The target is a metazoan isopentenyl-diphosphate Delta-isomerase, possibly just one domain of it.

Target sequence: MSASALDPIQESLLKEECILVDLKDNPVGHRSKRECHEWERIEGEGLLHRAFSVFLFDSSNKLLLQQRSDAKITFPGYFTNTCCSHPLFVSGETEGELGARRAARRKLNHELGIPLEQISLEDLHFITRIHYKARSHGEWGEHEIDYIFFIQKDVVLNMNPNEVQLCR

Starting minibinder: QKKLSPEEAFAYAFNEYGEFDESTKRGLISLDSLEKLIKELEDSDIDDKFKVIVYVIAKKMINFLKN

Predicted structure:
């Protein structure tokens, strides 16, 4: 396979295996992140995957926002919530709320550089799940059961100076 | 009919109602700003689907912080 001019980190993220669920949030399989975001497959096969969103507040009740990369197709340079991603189809991340909670902790470390010893699983408060389906841009879209977690804690942030690699 | 992801819905809300904190160079939104966002959302001419996502999550944030 020839080398691509595309960002290798984004290509690797598209190969990650997401957990497929039914409308009751029961696991029913797995598919690549790419397949889970292709509108043709969302509509034609009804692909629905598990995801999570984290909202991190400091002790002064201020919400930490991430800034989207200027290279993003939608909302370049806009502020958004602290962290959004998905549990992987791997041991330890497939167990409903606990799996999503483990994935959230992992991604807070990977994207924001928060040391793992600063975040216990119990620090992440499960708030609700939302189900949404939306066509994004062109042939892409989202169809998720999204677990919402809040956490209030003062943490050390070691954001990668190139946050695009963590948010792509 | 297009629906926004939670991330996209909050991008609209955060960039219309939130604040950039010059001292930290970070995007931040305070509890007071969240309360302002809720009040202004009630009077706004924003698409109803966008409002529902932002409203529900923002209300839950306020309840969480005031707990």
């Amino acid at each position: 396979m020839s080398a691509s001019a595309l960002d290798p980190i984004q290509e690797s993220l598209l190969k990650e295996e997401c957990i497929l669920v039914d409308l009751k949030d029961n696991p029913v399989g797995h598919r690549s992140k790419r397949e889970c975001h292709e509108w043709e497959r969302i509509e034609g096969e009804g692909l629905l995957h598990r995801a999570f969103s984290v909202f991190l507040f400091d002790s002064s009740n201020k919400l930490l926002l991430q800034q989207r990369s200027d290279a993003k197709i939608t909302f370049p340079g806009y502020f958004t919530n602290t962290c959004c991603s998905h549990p992987l189809f791997v041991s330890g991340e497939t167990e409903g709320e606990l799996g999503a909670r483990r994935a959230a902790r992992r991604k807070l470390n990977h994207e924001l550089g928060i040391p793992l010893e600063q975040i216990s699983l119990e620090d992440l408060h499960f708030i609700t799940r939302i189900h949404y389906k939306a066509r994004s841009h062109g042939e892409w879209g989202e169809h998720e059961i999204d677990y919402i977690f809040f956490i209030q804690k003062d943490v050390v942030l070691n954001m990668n100076p190139n946050e695009v690699q963590l948010c792509r | 009919q297009k629906k926004l992801s939670p991330e996209e819905a909050f991008a609209y809300a955060f960039n219309e109602y939130g604040e950039f904190d010059e001292s930290t160079k970070r995007g931040l939104i305070s509890l007071d700003s969240l309360e302002k966002l809720i009040k202004e959302l009630e009077d706004s001419d924003i698409d109803d689907k966008f409002k529902v996502i932002v409203y529900v999550i923002a209300k839950k944030m306020i309840n969480f912080l005031k707990n």

All the structures and outcomes here are computed predictions, and none has been checked by experiment.

Our first candidate makes the change I57->F in the binder's third helix, and it is computed to be strongly unfavorable. The isoleucine rests against the target's F55, I148 and F150, a hydrophobic patch. With phenylalanine, the binder cannot be placed reliably, perhaps because the ring is too bulky for the space. The starting design remains the reference, the best design so far, on which each candidate is built and against which it is judged.

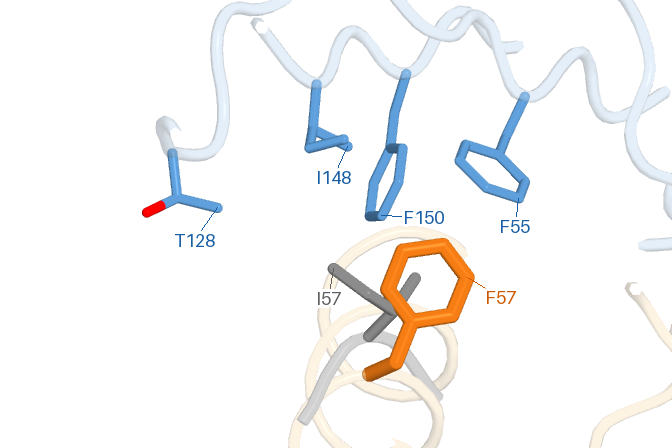
I57->F overlaid on the earlier pose, with the old side chain in gray, the new one in orange, and target F55, T128, I148 and F150 in blue. Each close-up shows one of several predicted models, with close polar atoms joined by dashes; a bond that most other predictions lack is treated as absent in the text.

In the first helix, E7->K is predicted to boost binding. The glutamate forms a salt bridge with target R68 and a backbone hydrogen bond to T80. Lysine instead pairs with the target's acidic E142 and E144 and lies against F75. Those salt bridges plausibly outweigh the old interactions and a little lost packing in the third helix. This candidate becomes the reference.

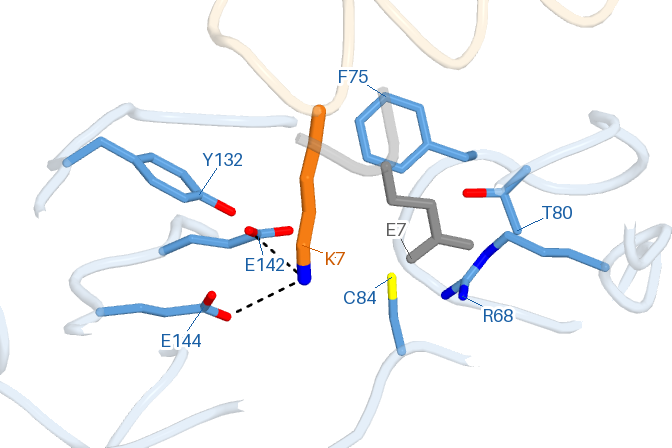
E7->K among target R68, F75, T80, C84, Y132, E142 and E144.

At the same position, K7->L is predicted to diminish binding sharply. Leucine touches target T80 but has no charge to offer E142 and E144, and contacts along the binder's second strand also rearrange. Since lysine beats both an acidic and a hydrophobic residue, positive charge seems to be what this spot rewards. We keep K7.

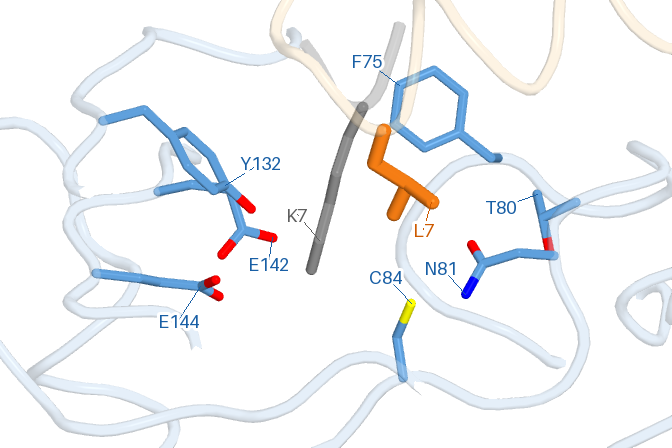
K7->L with target F75, T80, N81, C84, Y132, E142 and E144.

Back in the third helix, I57->K is computed to be highly unfavorable. In the reference, the isoleucine sits among target F55, I130 and I148, while the lysine candidate has no dependable binding arrangement. Burying a charge there is probably costly. Together with the phenylalanine result, this suggests a site that needs something both nonpolar and compact, and I57 stays.

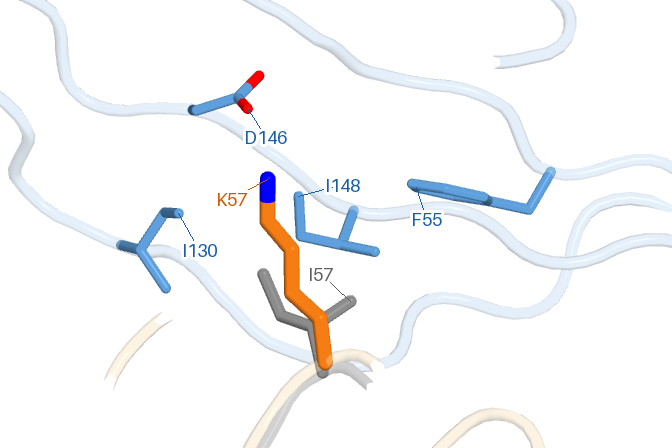
I57->K beside target F55, I130, D146 and I148.

Now take G27->Y, in the second strand, which is predicted to boost binding greatly. Glycine offers only a backbone hydrogen bond to target L65. Tyrosine lays its ring against target L65 and R168 and hydrogen bonds to R168, while its backbone pairs with L63 as the pose shifts. Elsewhere, binder L4, S5 and K7 gain contacts with target Y78, F75 and Y132, respectively, and binder F14 loses some of its own. The benefit may come from both the new side chain and the repositioning. The reference now carries K7 and Y27.

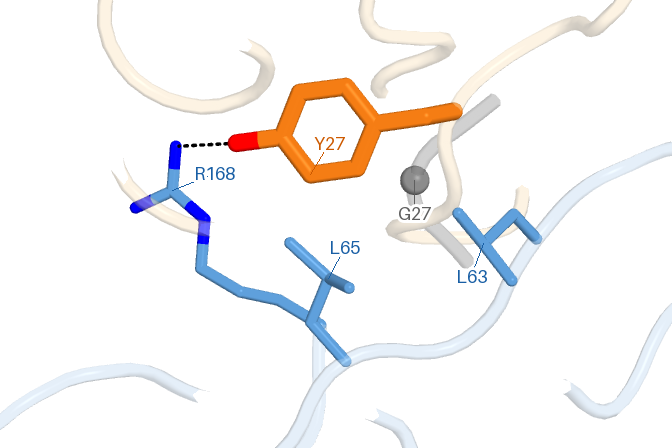
G27->Y with target L63, L65 and R168, the old binder overlaid on the new pose.

Next door, R26->Y is computed to be very unfavorable. Arginine makes a salt bridge with target D58 and stretches along K62, L63 and L64. Tyrosine keeps L64, reaches target L157 and M159, and hydrogen bonds to the L157 backbone, but the salt bridge is gone and the binder shifts. The new contacts apparently cannot make up for that, so we retain R26.

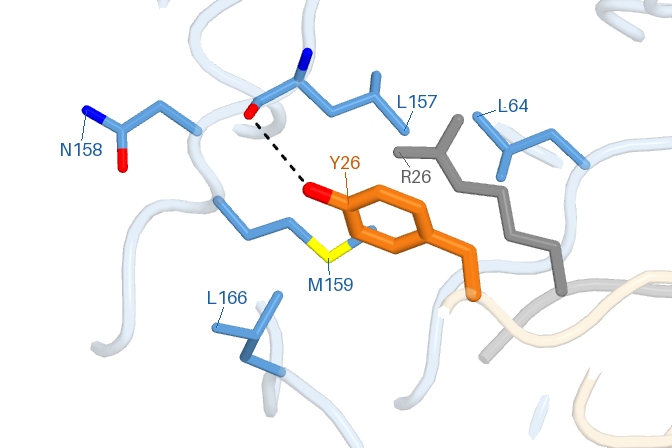
R26->Y with target L64, L157, N158, M159 and L166, the old binder overlaid on the new pose.

The change N15->H, in the first helix, is predicted to leave binding about the same. Asparagine and histidine both lean against target F79, so either polar side chain seems able to supply this contact. With no clear gain, the reference keeps N15.

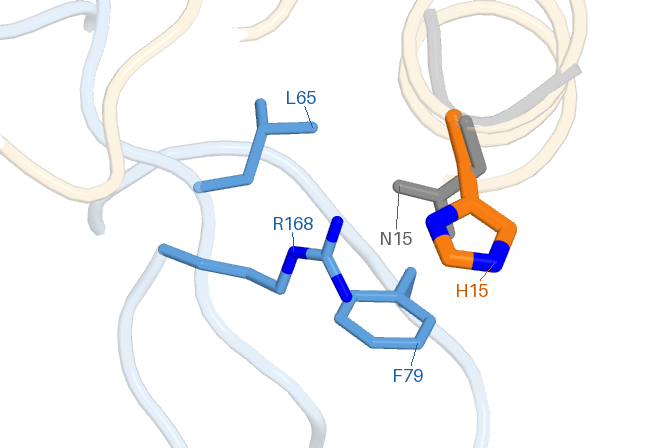
N15->H near target L65, F79 and R168.

For P6->V, at the start of that helix, the computed effect is strongly unfavorable. Proline nestles against target Y132, whereas valine finds no lasting partner. Binder E8 also loses its hold on target T80, and binder F10 parts from target L63. Proline's rigid ring may both fit the aromatic surface and set up the start of the helix. P6 stays.

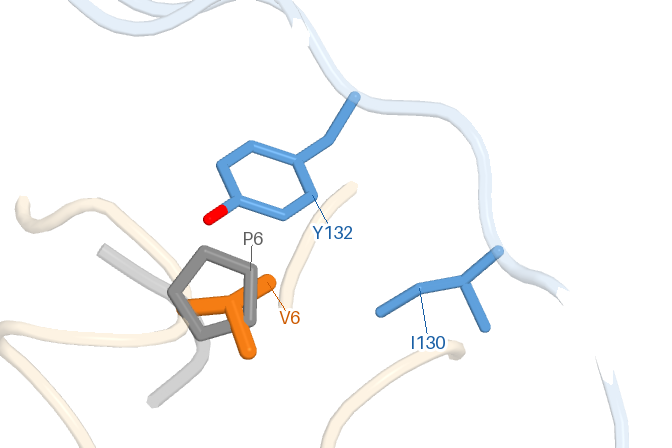
P6->V beside target I130 and Y132.

In the third helix, M61->I is predicted to diminish binding substantially. Both residues contact target F55, F57 and F150, so the immediate partners do not explain the result. The pose does shift, drawing binder L4 and E8 away from target Y78. Perhaps flexible methionine fits among the aromatic rings in a way that branched isoleucine cannot. We keep M61.

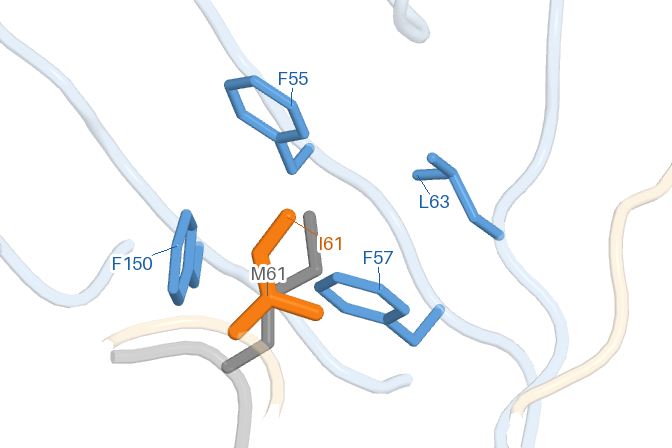
M61->I among target F55, F57, L63 and F150.

The next candidate, I29->M in the loop after the second strand, is computed to be highly unfavorable. Isoleucine fits against target F57, N61 and L63, and its backbone hydrogen bonds to that of N61. Methionine makes no consistent contact, and the binder adopts a different pose. Hydrophobicity alone seems insufficient here, with shape mattering too, and I29 is retained.

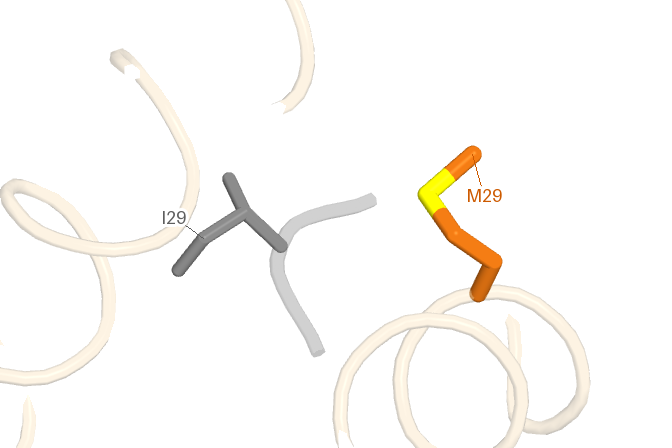
I29->M, with the old binder overlaid on the new pose and no target residue near enough to draw.

On the first strand, F20->W is predicted to diminish binding by a wide margin. Either ring lies against target R168, so that contact tells us little. Elsewhere, binder E8 loses target T80 and binder T24 loses target K62, although binder I53 gains target I130. The larger ring may disturb the fit at a distance. The reference is unchanged.

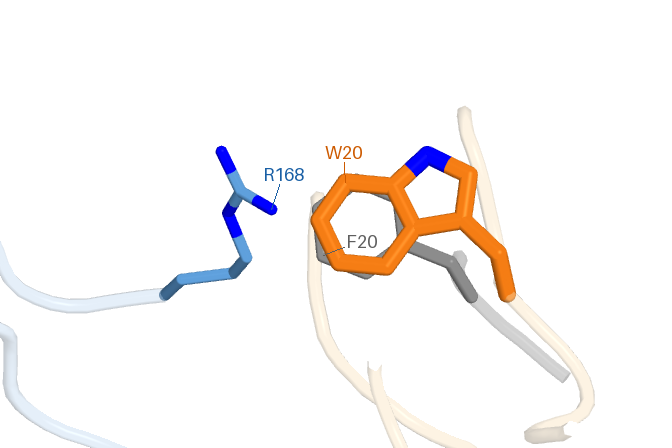
F20->W next to target R168.

Near the end of the binder's third helix, L65->I is computed to be very unfavorable. Leucine reaches target F57, N61 and Q152, while isoleucine misses Q152. The hydrogen bond from binder Y27 to target R168 disappears too, among other contacts. Moving the branch closer to the backbone probably costs useful reach, and the leucine stays.

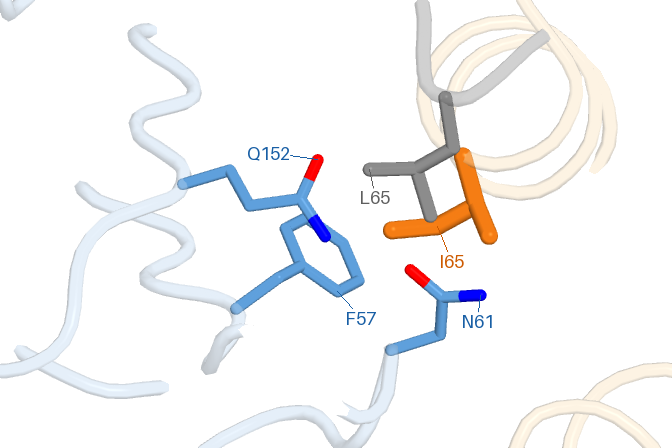
Binder L65->I with target F57, N61 and Q152.

With D21->E, on the first strand, binding is predicted to diminish. Both acids form a salt bridge with target K62, but only aspartate also sits snugly against it. The pose shifts, and binder L4 and S5 lose contacts while the first helix gains others. The charge is the same, so the extra length is the likely cause. We keep D21.

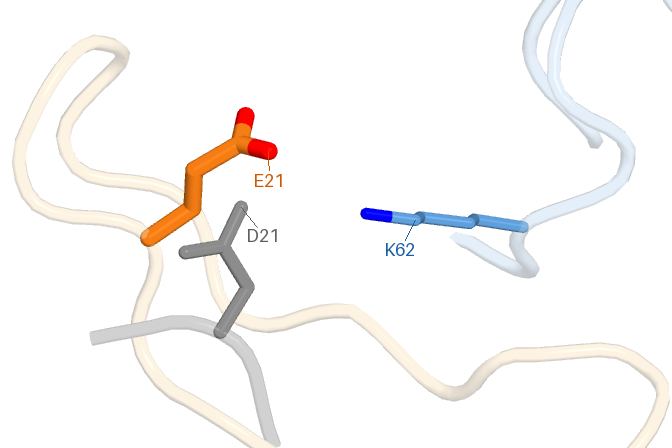
D21->E with target K62, the old binder overlaid on the new pose.

At the binder's C-terminus, N67->R is computed to be unfavorable. Asparagine only grazes target N61, and arginine merely brushes target Q152, so the local contacts explain little. The cost may lie in the accompanying shift, which again takes contacts from binder L4 and S5. This change is not carried forward.

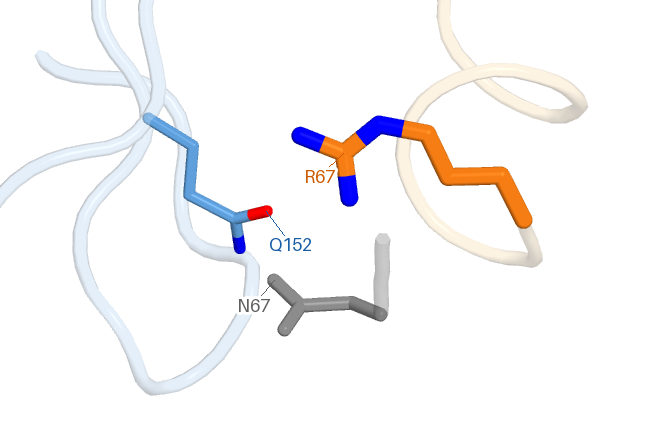
N67->R with target Q152, the old binder overlaid on the new pose.

Returning to the loop after the second strand, I29->E is predicted to diminish binding severely. Isoleucine contacts target F57, N61 and L63, but with glutamate no trustworthy pose emerges. A carboxylate is presumably ill suited to this largely nonpolar site. Since methionine also fares badly, the position appears to need isoleucine's shape as well as its hydrophobicity, and I29 stays.

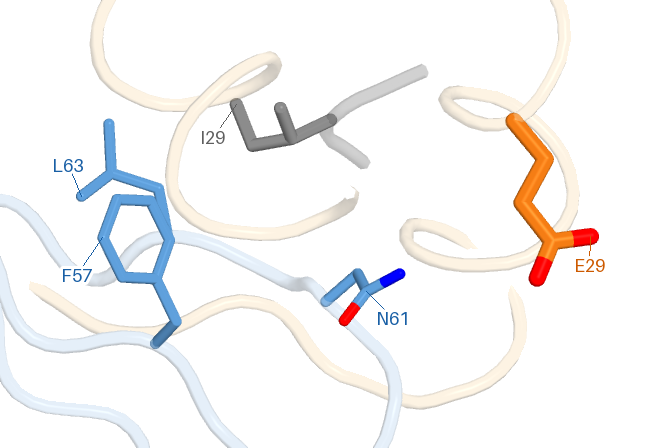
I29->E overlaid on the earlier pose, with target F57, N61 and L63.

In the third helix, F64->R is computed to be strongly unfavorable. The phenylalanine is surrounded by target F57, H125, F150, I151 and Q152, while the arginine candidate's placement is uncertain. Exchanging a flat, nonpolar ring for a flexible, charged chain likely removes an anchor. The reference keeps F64.

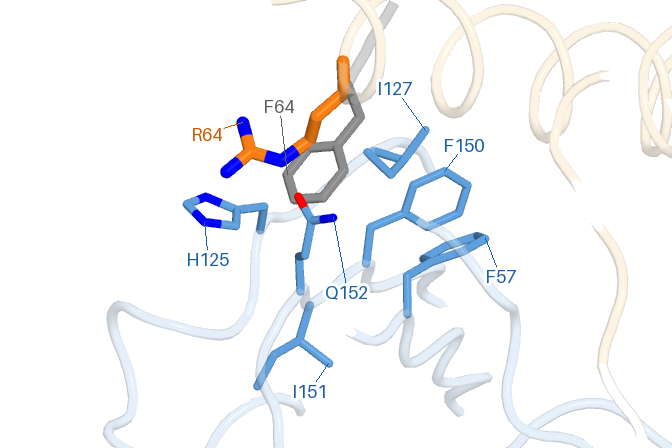
F64->R among target F57, H125, I127, F150, I151 and Q152.

The candidate E8->A, in the first helix, is predicted to diminish binding greatly. Glutamate lies along target F75, Y78 and T80 and hydrogen bonds to T80, though it also sits near the like charge of target E142. Alanine removes that possible repulsion but only skims Y78, F79 and T80. The packing and hydrogen bond seem to be worth more than the relief, so E8 remains.

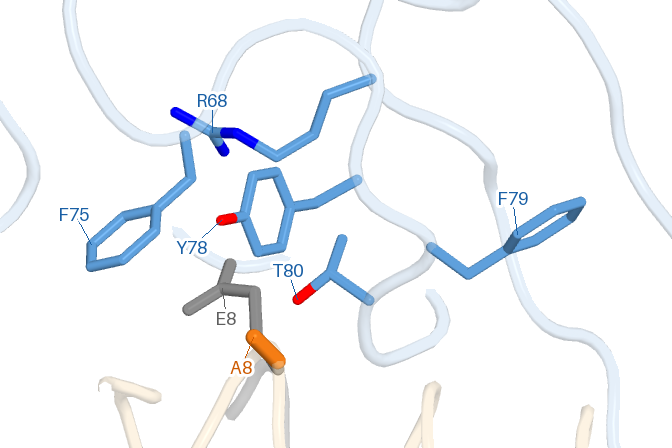
E8->A with target R68, F75, Y78, F79 and T80.

On the second strand, Y27->R is computed to be highly unfavorable. Tyrosine rests against target L65 and R168 and hydrogen bonds to R168, whereas arginine leaves the binder without a well-defined position. It would plausibly bring one positive charge up against another. With glycine also well behind, an uncharged ring that can hydrogen bond looks the best suited of those tried, and we keep Y27.

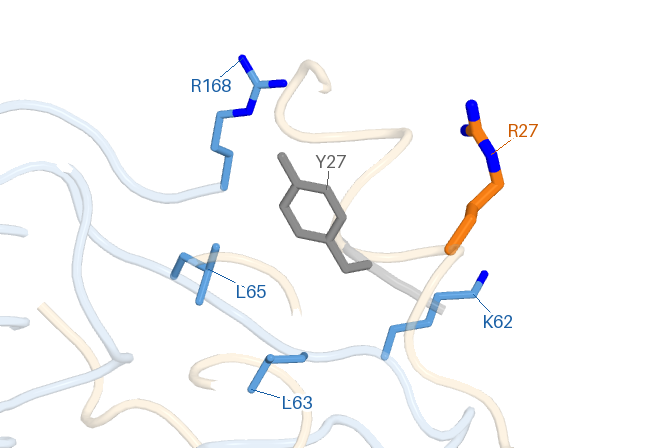
Y27->R overlaid on the earlier pose, with target K62, L63, L65 and R168.

The best design overall therefore carries E7->K and G27->Y. Its interface is modelled with confidence, and it is predicted to bind far better than the starting design.

Final sequence: QKKLSPKEAFAYAFNEYGEFDESTKRYLISLDSLEKLIKELEDSDIDDKFKVIVYVIAKKMINFLKN

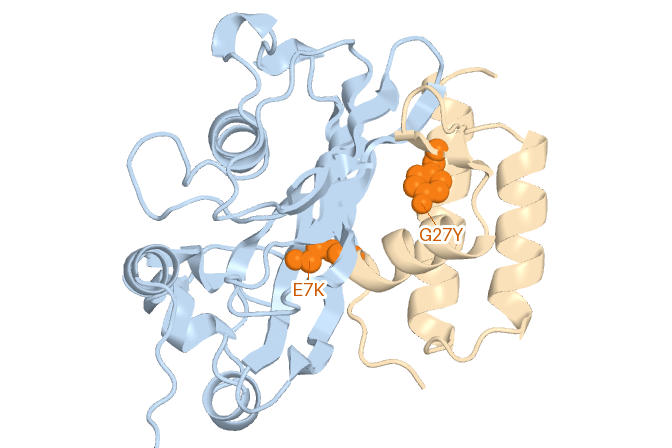
The final complex, with the target in pale blue, the binder in pale orange, and the side chains from E7->K and G27->Y as orange spheres.

So what does this target want from a binder? The predictions favor a lysine at binder position 7, facing target E142 and E144, and a tyrosine at 27, against target L65 and R168. They favor keeping the surrounding polar contacts: binder E8 with target T80, binder D21 with target K62, and binder R26 with target D58, along with backbone pairing from binder positions 27 and 29 to target L63 and N61.

For the nonpolar surface around target F55, F57, L63 and F150, they favor closely fitted hydrophobic residues on the binder: isoleucines at 29 and 57, methionine at 61, phenylalanine at 64 and leucine at 65. Proline is preferred at 6, against target Y132, and phenylalanine at 20, against target R168, while position 15 accepts asparagine or histidine.

The predictions argue against the charges tried at binder positions 27, 29, 57 and 64, against extra bulk at 20 or 57, and against trimming E8 or giving up the positive charge at 7 or 26. Even conservative changes at 21, 29, 61 and 65 are computed to be costly, which suggests that this target is sensitive to a side chain's length and branching as well as its chemistry.